# Recognizing a NEAT Domain: A Helical Minibinder on a Strand-Built Face

The surface this binder covers is mostly the exposed face of target β-strands, where small and greasy side chains lie among charged ones. The target is a NEAT domain-containing protein from Eubacteriales; NEAT domains are best known for handling heme in bacterial iron uptake. The binder is a 69-residue minibinder whose second and third helices supply the starting contacts.

Target sequence: MKKQFLIFALATALLFGASGPAYAVENDAVEAYAIARASQYLDGYSVGIEARGNGKIAVAMTVDGTGIMEKIGVREVEIEYKANGVWHYYESQFASEHPEFYEYNSRDFVGTTYFQGTPGVSYRVTLTVYARNSKGSDTGYITSYTVVCK

Starting design: MSPVLKEALKILQEAEDLKAAFREIKNKLEARLEAVKGDEEEGSQTVHYLISLTFIFLAVREEKRRAAQ

The two are predicted to dock like this:
């Protein structure tokens, strides 16, 4: 069995899932994925965020380079919370303290992290993504949709 | 685990090119997320699959790395 058939079958099932207009979507994954066509270093990047319960929030991150990079990944995960309709700084996680936020000699970065929030509070994250080869580097920014901590 | 995620796990475990399989599954989930734009429940579920896929990919990569040692 070819993996191509399994992937097609999965995609078909996902694309034909139940879909109907119920409510407007404030944030969706189209906003969480950017194609960096103007960059000589970055092809695209994504961020996902999910409340896992007990205050735990999961963050999933990808960065796609234009080719093999000496260094590629996420320089910073900036976390914000919402209070009284306004977003406030909560915490940052830096690659300097999270060596797993970079991959080396790779086209792609895939990573995860977690943080603790307060149940009932809304959070979002902004990634500073980075890719470098021998000729130069570039950065990008992407902000997740909002999640309510559980 | 949902049937969607169980199938993704199987595809990744059997893949010869793990990153290519991950990119294909991710691209299709992102296309579905756009297709269900305006459906809060379907959008939220699709994002859950995208996030879960990333965790599954990292687990499978580690499993294959250890098996190759």
């Amino acid at each position: 069995m070819k993996k191509q058939f399994l992937i097609f079958a999965l995609a078909t099932a996902l694309l034909f899932g139940a879909s109907g207009p119920a409510y407007a979507v404030e944030n969706d994954a189209v906003e969480a994925y950017a194609i960096a066509r103007a960059s000589q270093y970055l092809d695209g990047y994504s961020v996902g965020i999910e409340a896992r319960g007990n205050g735990k929030i999961a963050v999933a991150m990808t960065v796609d380079g234009t080719g093999i990079m000496e260094k590629i990944g996420v320089r910073e995960v900036e976390i914000e919370y919402k209070a009284n309709g306004v977003w406030h700084y909560y915490e940052s996680q830096f690659a300097s303290e999270h060596p797993e936020f970079y991959e080396y000699n790779s086209r792609d970065f895939v990573g995860t992290t977690y943080f603790q929030g307060t149940p009932g509070v809304s959070y979002r994250v902004t990634l500073t993504v980075y890719a470098r080869n021998s000729k130069g580097s570039d950065t990008g920014y992407i902000t997740s949709y909002t999640v309510v901590c559980k | 685990m949902s049937p969607v995620l169980k199938e993704a796990l199987k595809i990744l475990q059997e893949a010869e090119d793990l990153k290519a399989a991950f990119r294909e599954i991710k691209n299709k989930l992102e296309a579905r997320l756009e297709a269900v734009k305006g459906d809060e429940e379907e959008g939220s579920q699709t994002v859950h699959y995208l996030i879960s896929l990333t965790f599954i990919f990292l687990a499978v990569r580690e499993e294959k790395r250890r098996a190759a040692q």

Three patches organize the starting interface. Binder K19 and R61 pair with target E103, while binder R23 faces target D64 and D108, with target R107 as an unhelpful like charge nearby. Binder F22, F55, F57 and L58 cover a greasier strip that includes target A58, T62, V110 and T112. Binder H48 and I51 sit by target E50, and binder T54 rests on target A60.

Structures and binding effects alike are computed here, not measured, so each is a prediction. The incumbent is the best design so far, and each trial mutates it.

## Trial 1: positions 22 and 42

In the variant with F to I at position 22 and E to M at position 42, the predicted interaction with the target is weakened. The incumbent's F22, on helix 2, lies against target T62 and V110; E42, on helix 3, has no steady partner. The model cannot place the variant reliably, so its new contacts are unknown. Perhaps isoleucine, lacking the aromatic ring, fills this patch less well. The starting design stays the incumbent.

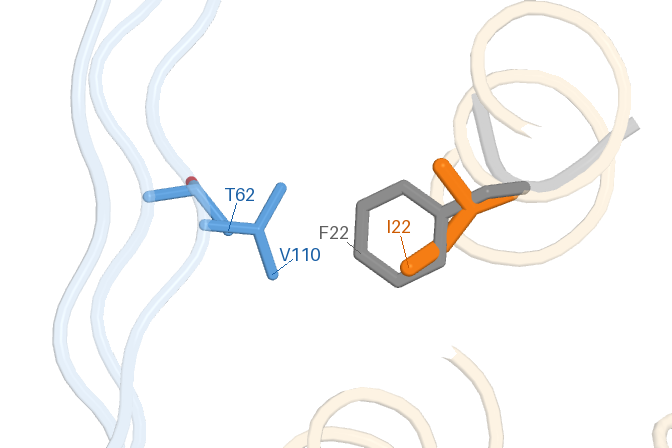
F to I at position 22, with the old side chain gray, the new one orange and target T62 and V110 blue. Only one of the repeated predictions is pictured each time, with dashes for its possible hydrogen bonds; the text follows the consensus of the predictions, so the two can differ.

## Trial 2: positions 7, 23, 24 and 33

Under E to L at position 7, R to Y at position 23, E to D at position 24 and L to E at position 33, the predicted affinity moves downward. Only R23 has steady target contacts in the incumbent: salt bridges to target D64 and D108. Tyrosine has no positive charge to offer these acids, a likely handicap, though four mutations share the result and the variant has no dependable pose. The incumbent stands.

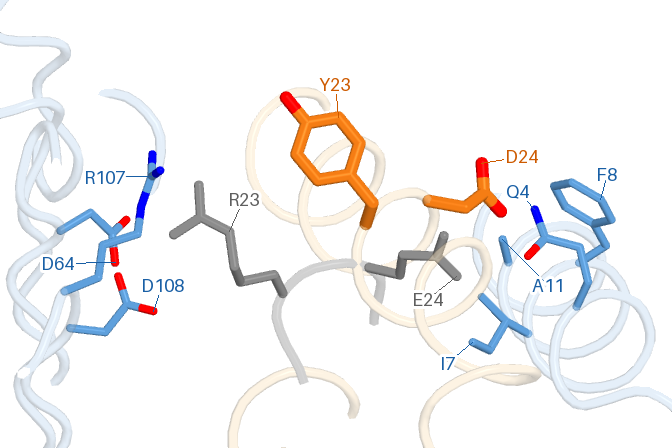
R to Y at position 23 and E to D at position 24, laid onto the earlier pose near target D64, R107 and D108.

## Trial 3: positions 33, 45 and 54

L to A at position 33, Q to E at position 45 and T to I at position 54 together are predicted to favor complex formation strongly. Positions 33 and 45 touch nothing steadily before or after. On helix 3, T54 rests on target A60, whereas I54 reaches both A60 and T62. The pose also shifts, and binder R23 gains a salt bridge to target D43. Isoleucine's larger nonpolar surface may help, but no variant isolates it. All three mutations are carried forward in the new incumbent.

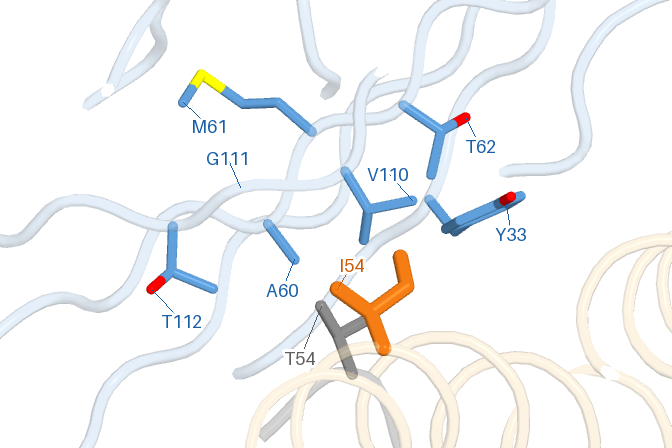
T to I at position 54, shown with target A60, T62, V110 and T112.

## Trial 4: positions 23, 35, 55 and 57

In the variant with R to M at position 23, A to R at position 35, F to Y at position 55 and F to Y at position 57, the predicted interaction is greatly weakened. The incumbent's R23 bridges target D43, D64 and D108; F55 lies on target R52 and T112, and F57 on target V110. A35 has no steady contact. The variant cannot be placed with any assurance, but methionine's lack of charge would cost those salt bridges. The incumbent remains.

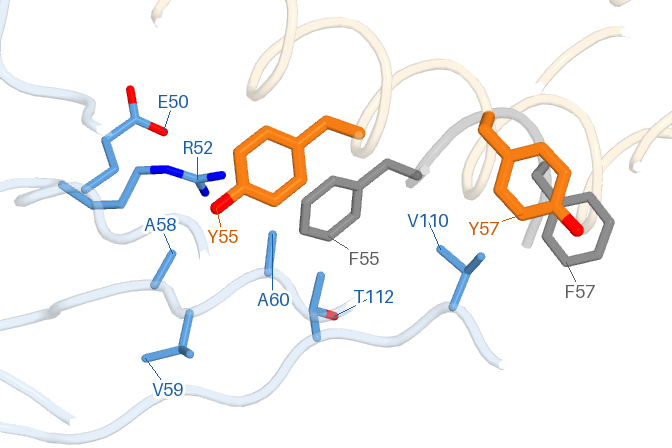
F to Y at positions 55 and 57, laid onto the earlier pose with target R52, A60, V110 and T112.

## Trial 5: positions 47 and 58

Under V to S at position 47 and L to Q at position 58, the predicted affinity hardly moves. V47 covers target E31, A32 and Y33; S47 only grazes E31 and Y33. L58 covers target V110, G111 and T112, while Q58 keeps only G111. The pose shifts: binder R23 loses its links to target D43 and D64, but F55 reaches target A60 and R61 hydrogen-bonds to the backbone of target V110. These gains may offset the losses. Neither mutation is kept.

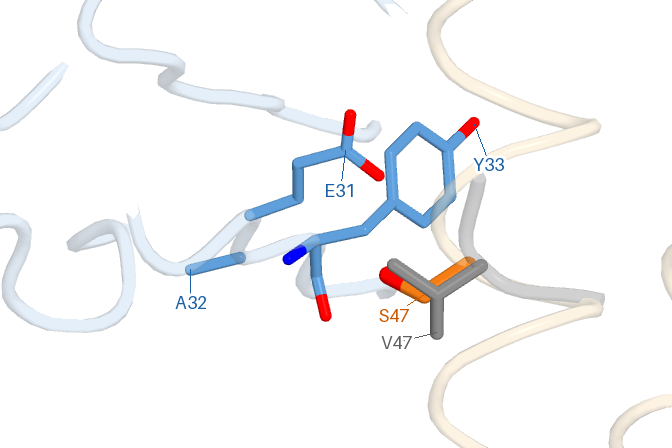
V to S at position 47, with the old binder laid onto the new pose beside target E31, A32 and Y33.

## Trial 6: positions 26, 31, 35 and 47

K to M at position 26, A to N at position 31, A to I at position 35 and V to I at position 47 together are predicted to disfavor complex formation strongly. The incumbent's K26 lies on target T62 and forms a salt bridge with target D64; V47 covers target E31, A32 and Y33. Positions 31 and 35 have no steady contacts. No trustworthy pose emerges. Replacing lysine with uncharged methionine would remove the D64 pairing, though the blame cannot be divided. The incumbent holds.

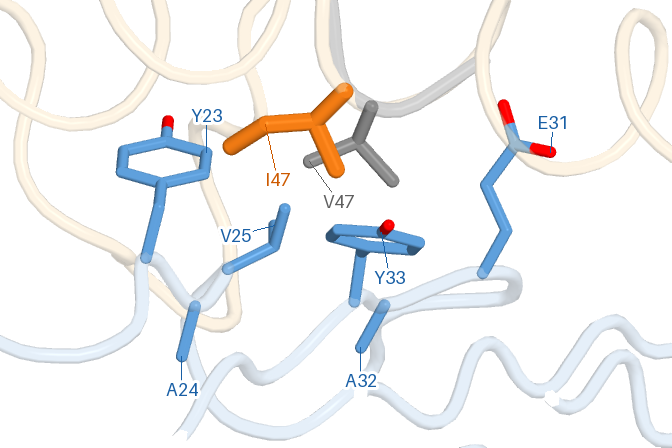
V to I at position 47, laid onto the earlier pose near target V25, E31, A32 and Y33.

## Trial 7: positions 42 and 43

In the variant with E to L at position 42 and G to K at position 43, the predicted interaction is greatly weakened. Neither position, at the start of helix 3, has a steady target contact before or after. The pose shifts, and binder R23 loses its salt bridges to target D43 and D64 while F55 gains target A60. Trial 5 shows the same changes without a comparable penalty, so the contacts do not explain this result. The incumbent is unchanged.

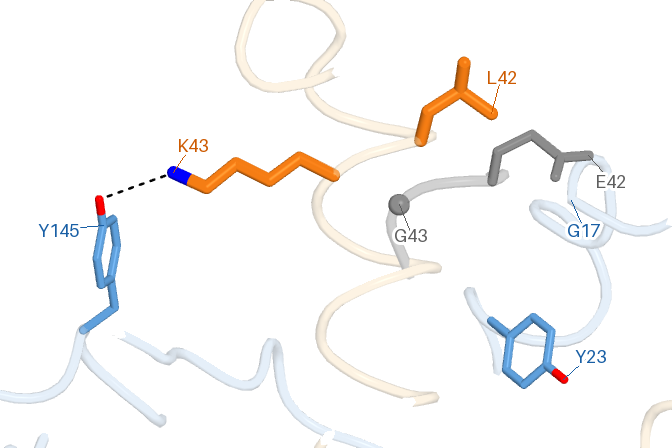
E to L at position 42 and G to K at position 43, near target G17, Y23 and Y145.

## Trial 8: positions 28, 42, 51 and 58

Under K to M at position 28, E to L at position 42, I to V at position 51 and L to Q at position 58, the predicted affinity moves upward. M28, on helix 2, gains target L10 and A11, where K28 had no steady contact, and L42 now meets target A18. V51 keeps target E31, trades G48 for Y33 and E50, and Q58 hydrogen-bonds to target T112. The new nonpolar contacts with the target's helix plausibly help, but the four effects are not separated. All four mutations join the incumbent.

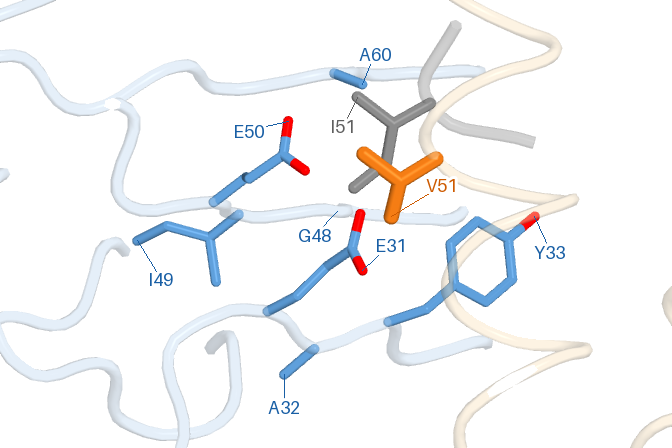
I to V at position 51, shown with target E31, Y33, G48 and E50.

## Trial 9: positions 41 and 48

E to F at position 41 and H to R at position 48 together are predicted to disfavor complex formation strongly. E41 only brushes target A22, while H48 lies on target E31 and hydrogen-bonds to it. Arginine's positive charge might seem suited to that acid, so charge alone does not account for the loss. The variant lacks a credible pose, leaving the cause open. The incumbent stays.

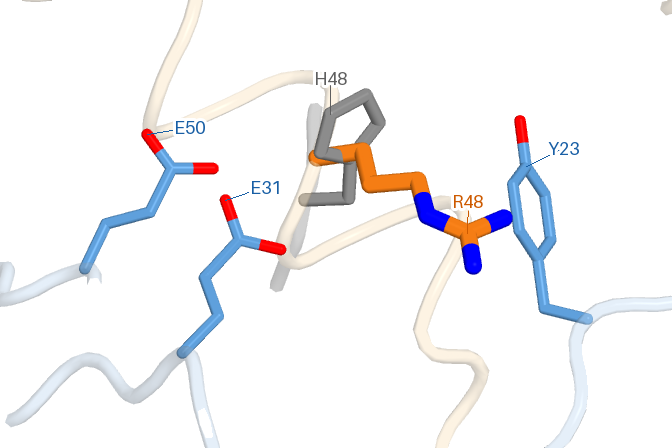
H to R at position 48, laid onto the earlier pose with target Y23, E31 and E50.

## Trial 10: positions 40, 41, 55 and 58

In the variant with E to Q at position 40, E to L at position 41, F to W at position 55 and Q to Y at position 58, the predicted interaction is greatly weakened. The incumbent's F55 sits among target A58, A60, T112 and Y114; Q58 hydrogen-bonds to T112, and E40 rests on target V25. The variant cannot be placed securely. Tryptophan and tyrosine are larger than the residues they replace and may crowd this patch. None of the four is kept.

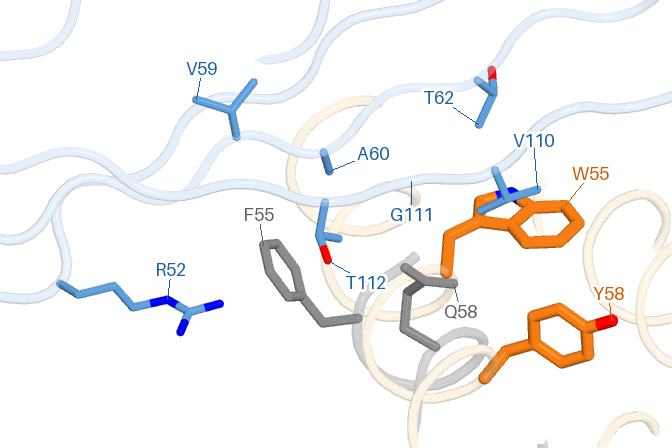
F to W at position 55 and Q to Y at position 58, laid onto the earlier pose near target A60, V110 and T112.

## Trial 11: positions 23 and 40

Under R to I at position 23 and E to D at position 40, the predicted affinity moves sharply downward. R23 has a salt bridge to target D108 and lies on D64 and R107; I23 retains only nonionic contact with D108. D40 loses E40's contact with target V25. Isoleucine cannot pair with the acid, a probable part of the cost, but the two mutations arrive together. The incumbent persists.

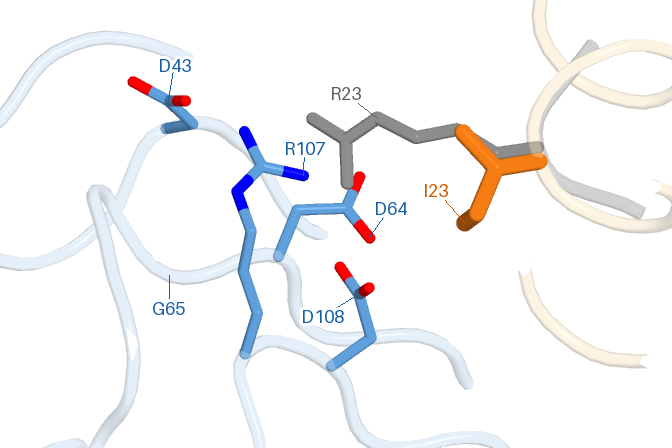
R to I at position 23, shown with target D43, D64, R107 and D108.

## Trial 12: positions 19, 29, 49 and 61

K to R at position 19, L to M at position 29, Y to F at position 49 and R to Y at position 61 together are predicted to disfavor complex formation. R19 bridges target E103 and D108 but loses K19's hydrogen bonds to S106 and the D108 backbone. M29 and F49 both stay on target L14. Y61 drops R61's salt bridge to E103 and its hydrogen bond to the V110 backbone. That lost charge pairing may matter most, though this is untested. The incumbent stays.

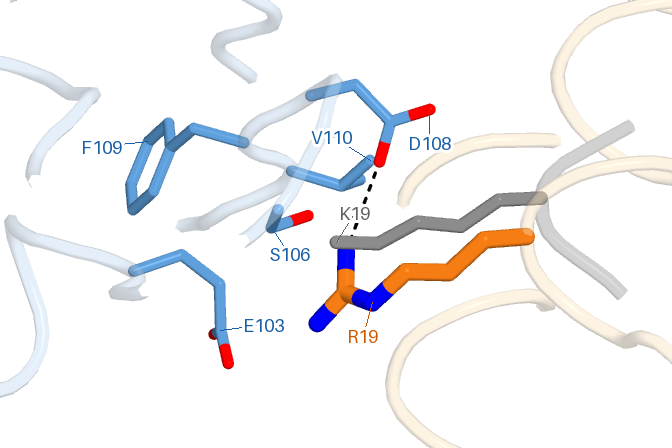
K to R at position 19, shown with target E103, S106, D108 and V110.

## Trial 13: positions 26, 50 and 58

In the variant with K to N at position 26, L to F at position 50 and Q to I at position 58, the predicted interaction is greatly weakened. N26 loses K26's salt bridge to target D64, and F50 loses L50's contact with target Y33. I58 gives up the hydrogen bond to T112 for contact with V110. The pose shifts, and binder E30 loses its salt bridge to target R37. Uncharged asparagine cannot replace the lysine's pairing, one likely cost among several. The incumbent is retained.

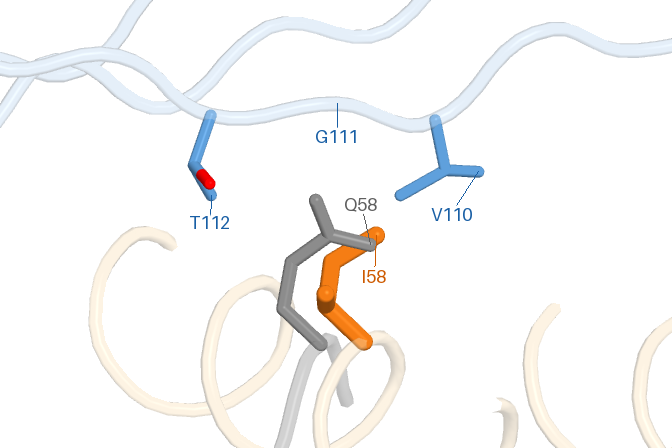
Q to I at position 58, shown with target V110, G111 and T112.

## Trial 14: positions 24 and 30

Under E to D at position 24 and E to D at position 30, the predicted affinity stays about where it was. D24 keeps E24's salt bridge to target K3. D30 merely grazes target Y33, losing E30's hydrogen bond there and its salt bridge to R37. Binder E14 gains a salt bridge to target K2, which may compensate. Neither mutation is adopted.

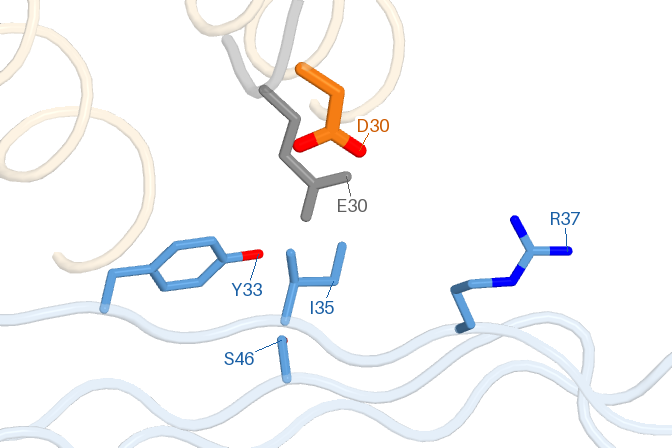
E to D at position 30, shown with target Y33, I35, R37 and S46.

## Trial 15: positions 10 and 41

K to E at position 10 and E to N at position 41 together are predicted to favor complex formation. E10, on helix 1, has less contact with target L6 than K10 did, and N41 brushes S19 instead of A22. Elsewhere, binder E7 reaches target A9, E14 bridges K2, and K19 adds a salt bridge to D108. Replacing a positive charge near target K2 and K3 may ease repulsion. Both mutations enter the new incumbent.

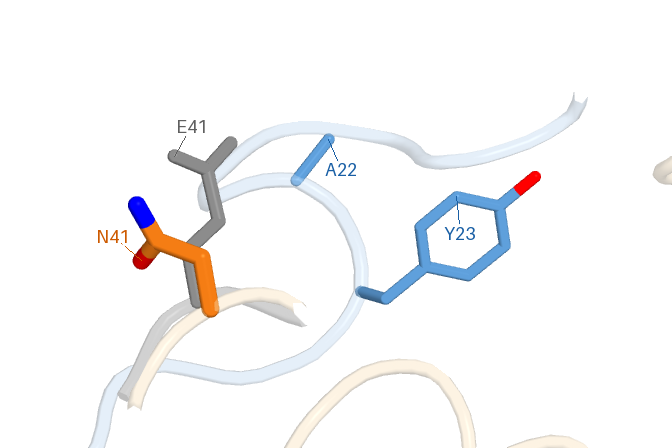
E to N at position 41, shown with target A22 and Y23.

## Trial 16: positions 7, 11, 19 and 55

In the variant with E to H at position 7, I to A at position 11, K to R at position 19 and F to Y at position 55, the predicted interaction is greatly weakened. The incumbent's I11 covers target L6, I7 and L10, and E7 touches A9 and L10. K19 serves E103, S106 and D108; F55 sits among A58, A60, T112 and Y114. The variant has no reliable pose, but alanine offers much less nonpolar surface than isoleucine. The incumbent survives.

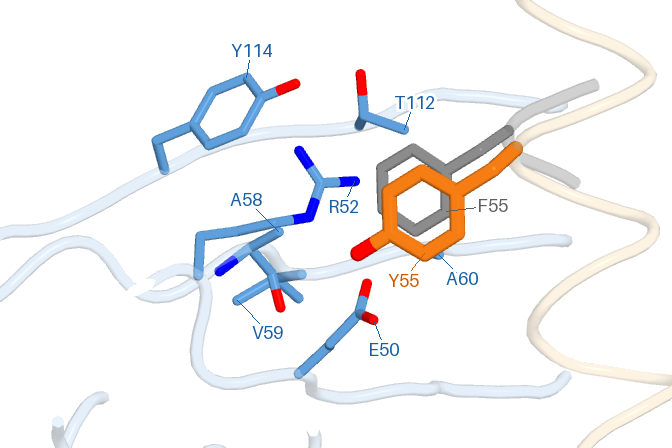
F to Y at position 55, shown with target A58, A60, T112 and Y114.

## The best design

The overall best is the design from trial 15, predicted to bind far better than the start. It combines the mutations accepted in trials 3, 8 and 15.

Final design: MSPVLKEALEILQEAEDLKAAFREIKNMLEARAEAVKGDENLGSETVHYLVSLIFIFQAVREEKRRAAQ

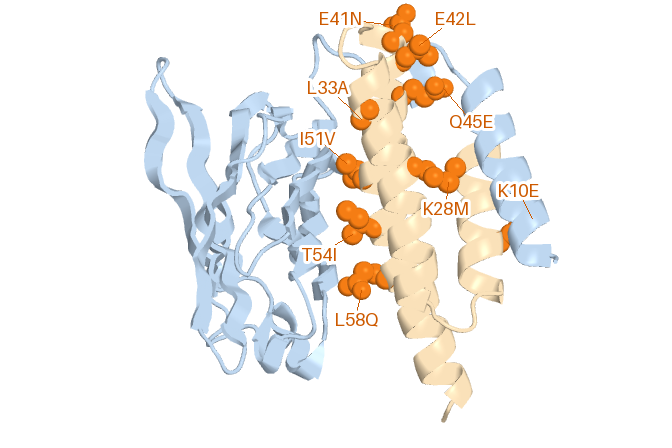
The whole final complex, with the target pale blue, the binder pale orange and side chains that differ from the start as orange spheres.

## What this target wants from a binder

The predictions favor positive charge opposite the target's acids: K19 and R61 at E103, K26 at D64, and R23 at D108. Every neutral replacement tried at 23, 26 or 61 falls in a losing combination, as does arginine at 19, so charge alone may not suffice there.

They also favor compact nonpolar side chains on the strand face. Phenylalanine is the safest choice at 55, since tyrosine and tryptophan appear only in losing sets, and isoleucine at 54 belongs to a large gain. Glutamine at 58 is acceptable, whereas tyrosine and isoleucine there accompany losses.

Against the target's helix, I11 and M28 supply nonpolar contact, while acidic E14 and E24 suit K2 and K3. Leucine at 42 appears in both a winning and a losing set, so its value depends on its company.

Some positions look forgiving: serine at 47 and aspartate at 24 and 30 occur in roughly neutral pairs. The predictions advise against discarding the basic residues, enlarging position 55, or altering E40, whose two replacements both sit in losing sets. Because nearly every trial combines mutations, these remain leanings to test one at a time.